# Substitutions in a minibinder against a bacterial polymerase nucleotidyl transferase domain-containing protein

Target sequence: MIDVEKEIQSIADQIIEKYRPEKIILFGSAARGEFTPDSDVDLLIVKKNTPLYGIDRMRELRKLIKRRISADFLVYRPEEMEKRLQMGDPFLRAILAEGKVLYG

Starting binder: SREAKERKMERVKSLYVEDIRKLLGESYTEEVKRIVESIASRSEYVLSRAKSPEAFALFVSAMPALFDAAVEILKSQ

All structures and outcomes here are computed predictions, and none was tested experimentally.

## Y16E, E54V and F67Q

With Y16E, E54V and F67Q, the binder was predicted to hold the target far more loosely than the starting design, which remained the template. Binder Y16 had hydrogen-bonded to target D89 and rested against P90 and F91, binder E54 had paired with target R59, and binder F67 had covered target G88 and P90. The mutant could not be placed reliably. Losing aromatic surface and a salt bridge probably hurt, but no substitution could be singled out.

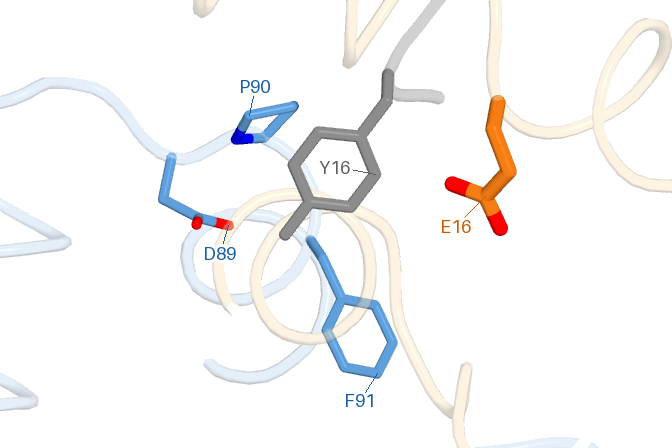
Y16E overlaid on the template's pose near target D89, P90 and F91, with the old side chain gray, the new one orange and target residues blue. Dashes in these pictures mark polar contacts in a single prediction; a bond that most other predictions lack is treated as absent in the text.

## K5Y

Checked in silico, K5Y looked like a downgrade. In binder helix 1, K5 had formed a salt bridge with target D72. Tyrosine hydrogen-bonded to target D40 and D72 instead, perhaps a poor exchange for a positive charge beside these acids. Elsewhere, binder L15 gained contact with target A94, while binder F56 lost target F27.

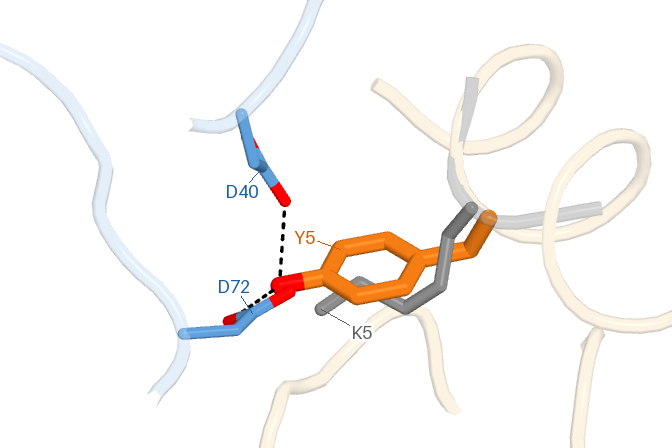
K5Y beside target D40 and D72.

## S1N, K8Y and Y16W

When the binder carried S1N, K8Y and Y16W, its predicted affinity fell sharply, and no dependable pose emerged. Binder S1 and Y16 had hydrogen-bonded to target D38 and D89, respectively, while binder K8 had formed salt bridges with target D40, D42 and D72. Depriving that acidic cluster of its lysine was a plausible cause, although this mutant did not isolate it.

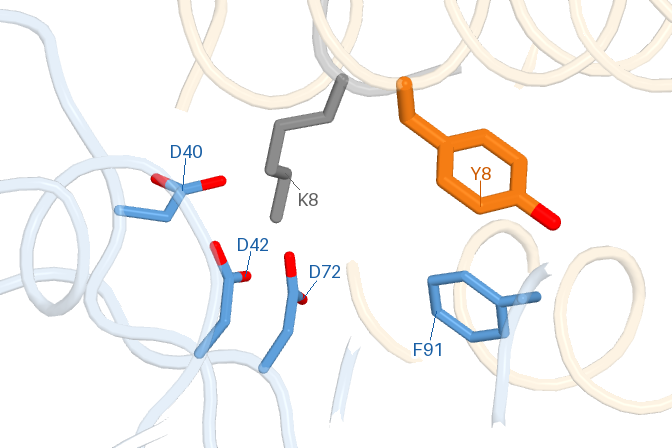
K8Y overlaid on the template's pose near target D40, D42, D72 and F91.

## A57F

As a variant of the template, A57F was predicted to be about equally effective and was not kept. In binder helix 3, alanine had only grazed target M58 and L74. Phenylalanine reached target G54 and I55, but neighbouring binder F56 lost target F27, possibly cancelling the gain.

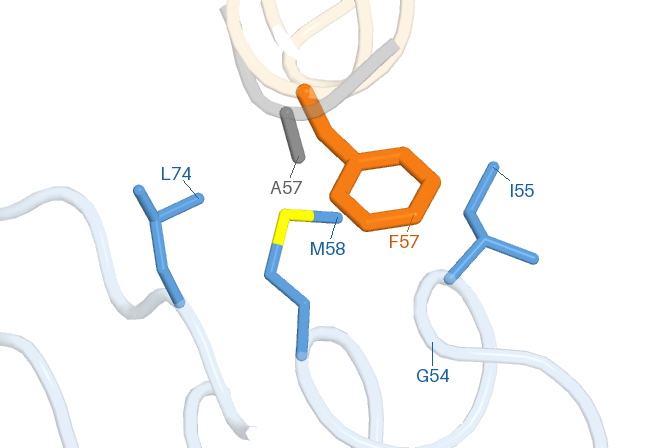
A57F among target G54, I55, M58 and L74.

## R11Y

Next to the template, R11Y was predicted to bind far worse. In binder helix 1, R11 had lain against target R32, despite their like charges, and formed a salt bridge with target E98. The mutant's placement was uncertain, but the result suggested that a neutral ring could not replace the flexible, charged side chain.

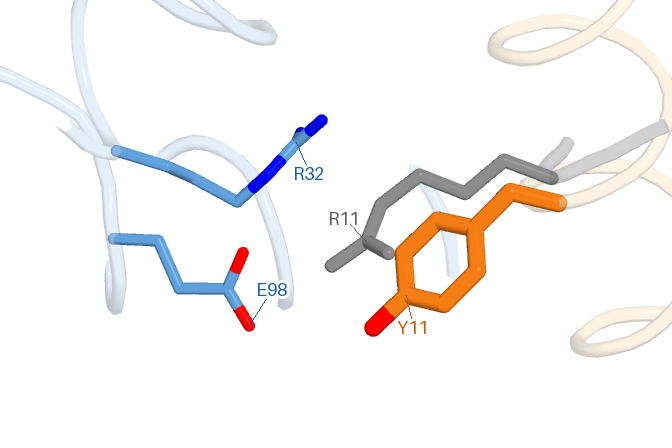
R11Y overlaid on the template's pose near target R32 and E98.

## K8R, L15D and Y16L

With K8R, L15D and Y16L, modelled binding was much looser, and the pose was unresolved. Arginine preserved the charge facing the target's acidic cluster but changed its shape. Binder L15 and Y16 had both contacted target F91, so adding a carboxylate and removing a ring beside that nonpolar residue may also have been costly.

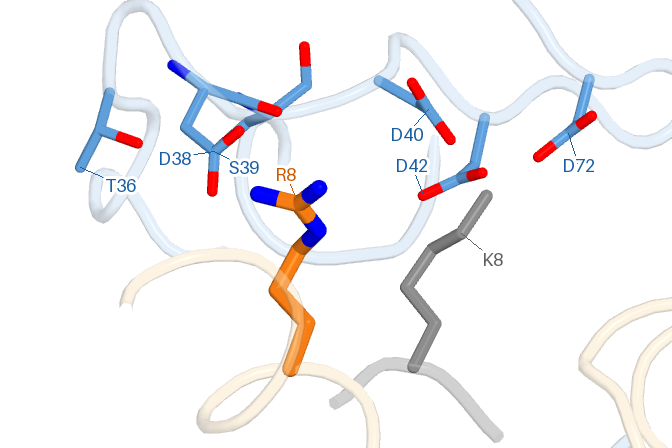
K8R overlaid on the template's pose near target D38, D40, D42 and D72.

## K8H

In silico, K8H alone looked like a severe downgrade and gave no trustworthy pose. Histidine is shorter than lysine and mostly uncharged at neutral pH, so it probably could not sustain the salt bridges to target D40, D42 and D72.

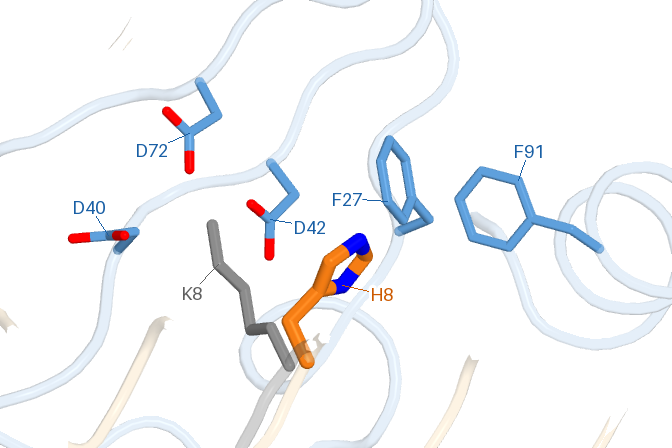
K8H overlaid on the template's pose near target D40, D42 and D72.

## K8H, V12I and F56R

When the binder carried K8H, V12I and F56R, its computed affinity dropped steeply, with no reliable placement. Binder V12 had touched target F91, and binder F56 had nestled against target F27, D72 and L74. Because K8H was already very damaging alone, the result revealed little about the other substitutions.

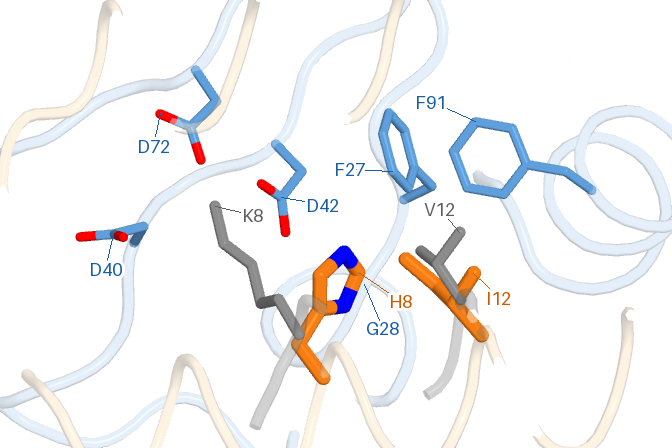
K8H and V12I near target F27, D40, D42, D72 and F91.

## R11L

As a variant of the template, R11L was a much weaker predicted binder whose pose remained unsettled. Leucine offered nonpolar surface but could not reproduce the salt bridge to target E98. Together with R11Y, this suggested that packing against target R32 was not all that the position supplied.

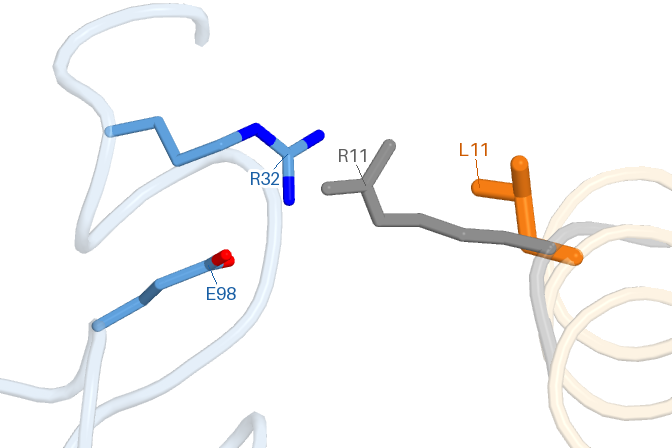
R11L beside target R32 and E98.

## L15V

Next to the template, L15V was predicted to bind worse. This helix 1 position traded contact with target F91 for P90, and binder F56 lost target F27. Valine's shorter reach, or its lower helix propensity, may have been responsible.

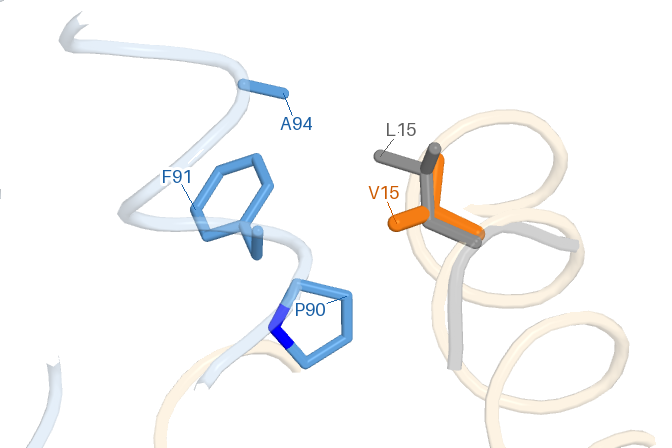
L15V near target P90, F91 and A94.

## R11E, V12F and F56L

With R11E, V12F and F56L, the binder was expected to hold the target far more loosely, and no convincing complex emerged. The substitutions reversed the charge near target E98, added bulk against target F91 and removed a ring beside target F27 and L74. Any of these could have contributed.

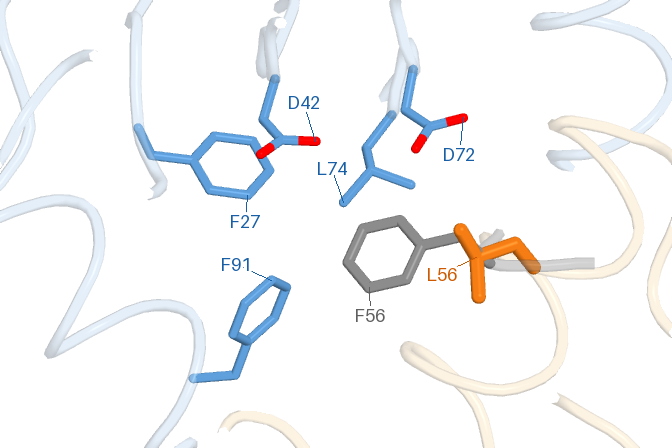
F56L overlaid on the template's pose near target F27, D72 and L74.

## P64Q

Checked in silico, P64Q looked like a large upgrade, and it became the template. In binder helix 3, proline had scarcely reached target R84 and D89. Glutamine hydrogen-bonded to target Y76 and D89 and lay against R84. Binder F67 and D68 gained contacts with target D89 and M87, respectively, while binder V60 lost target L74.

An amide can both donate and accept hydrogen bonds, which probably suited this polar site. Removing proline, which lacks a backbone NH, may also have steadied the helix.

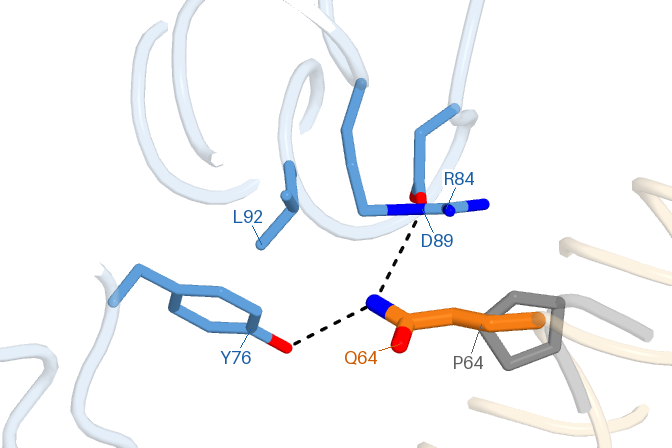
P64Q among target Y76, R84, D89 and L92.

## E44V

When the new template carried E44V, its predicted affinity held about steady, and the substitution was dropped. Neither side chain at this helix 2 position made lasting contact with the target. Shifts elsewhere, including salt bridges from binder K5 to target D40 and D72, brought no clear net benefit.

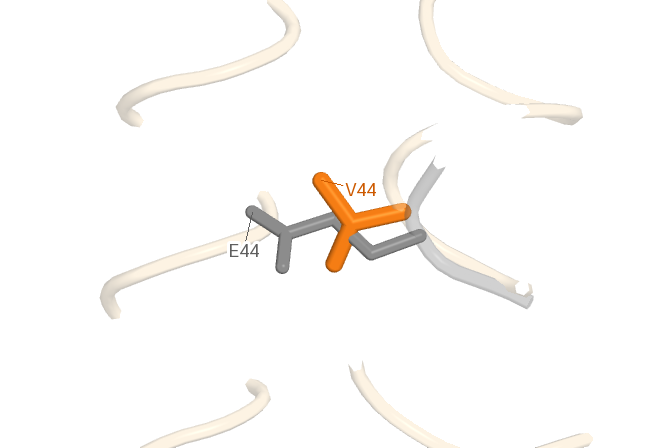
E44V, with no target residue close enough to be drawn.

## R11L, F56R and L58F

As a variant of the template, the R11L, F56R and L58F mutant was a far weaker predicted binder. Binder R11 had contacted target R32 and, in this template, E34, whereas leucine engaged neither. Binder R56 exchanged packing against target F27, L74 and F91 for salt bridges to D42 and D72, while binder K8 lost its bridge to target D72. Binder position 58 still touched target I55.

The new arginine may have competed with binder K8, although R11L had been very harmful by itself.

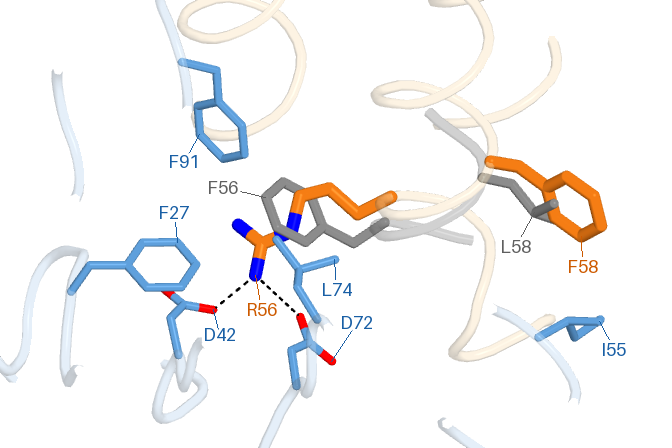
F56R and L58F near target F27, D42, I55, D72, L74 and F91.

## R11K, E54D and F67Y

Next to the template, the R11K, E54D and F67Y mutant was predicted to bind about equally well and was not adopted. Binder D54 kept the salt bridge to target R59 and added one to R62, but lost M58. Binder Y67 stayed against target G88 and P90 and hydrogen-bonded to the G88 backbone. Binder K11 lost the bridge to target E34 and the packing against R32, hinting that positive charge mattered more there than any particular contact, unless the other substitutions compensated.

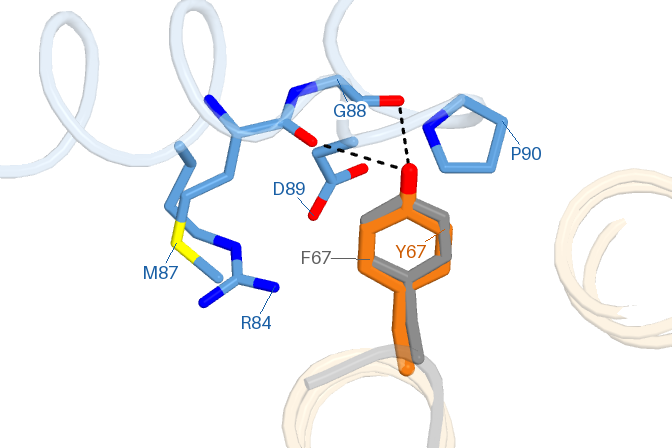
F67Y near target G88, D89 and P90.

## Y16L, D19Y and D68E

With Y16L, D19Y and D68E, predicted binding was much looser. Binder L16 still touched target P90 and F91 but lost the hydrogen bond and packing with D89. Binder Y19 retained contact with target P90, and binder E68 with target R84 and M87. The contacts thus pointed to Y16L, although it was never tested alone.

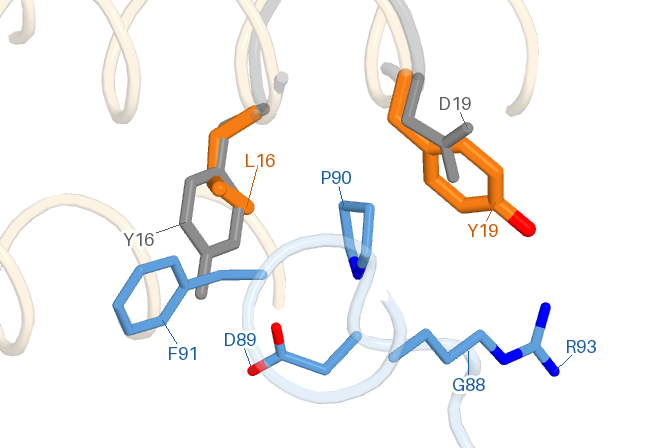
Y16L and D19Y near target D89, P90 and F91.

## D19G, S27L and A57F

In silico, D19G, S27L and A57F together looked like an upgrade and were carried forward. Binder F57 exchanged alanine's contact with target M58 for G54, I55 and L74, a surface suited to a nonpolar ring. Binder G19 only brushed target P90, and binder loop position 27 made no lasting contact before or after. Binder S1 and P53 gained packing against target D38 and R62, respectively, while binder D68 lost target M87.

A57F alone had made little difference on the earlier template, so the gain could not be assigned to it.

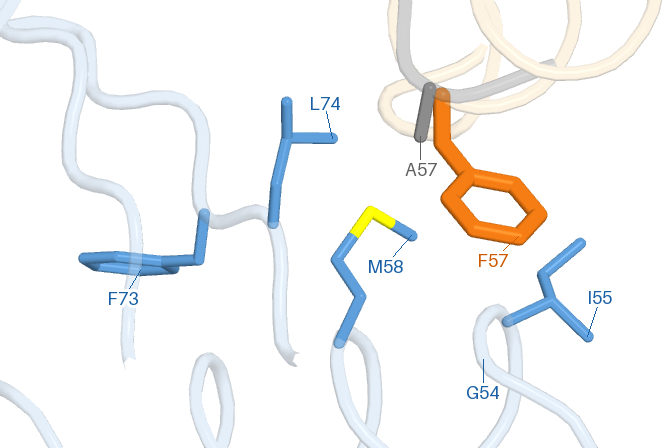
A57F among target G54, I55, M58, F73 and L74.

## P64Q, D19G, S27L and A57F combined

The best design carried P64Q, D19G, S27L and A57F and was predicted to bind far better than the start, with a confidently modelled interface.

Final binder: SREAKERKMERVKSLYVEGIRKLLGELYTEEVKRIVESIASRSEYVLSRAKSPEAFFLFVSAMQALFDAAVEILKSQ

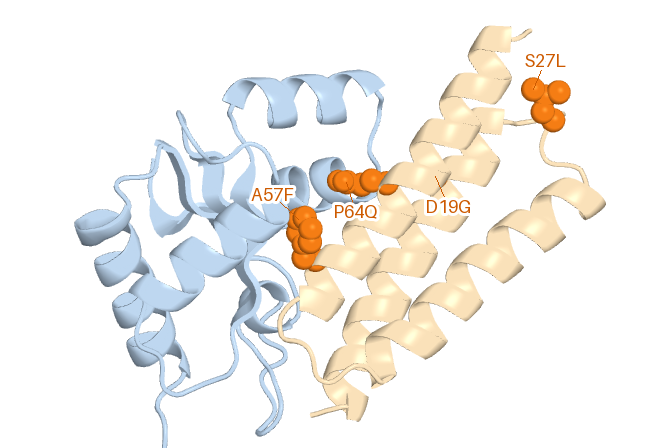
The final complex, with the target pale blue, the binder pale orange and side chains that differ from the start as orange spheres.

## What the target wanted from a binder

In binder helix 1, the predictions favored lysine at position 8 against target D40, D42 and D72, and a long, positive side chain at 11. They also favored leucine at 15 against target F91 and, on evidence from combined substitutions only, tyrosine at 16 to reach target D89.

In binder helix 3, the clearest preference was glutamine over proline at 64, hydrogen-bonding to target Y76 and D89. The best models also had aromatic rings at binder positions 56 and 67, room for another at 57, and acids at 54 and 68 facing target R59 and R84.

The predictions argued against histidine at binder position 8, leucine or tyrosine at 11, tyrosine at 5 and valine at 15. Less directly, they also discouraged giving up the rings at 16, 56 and 67.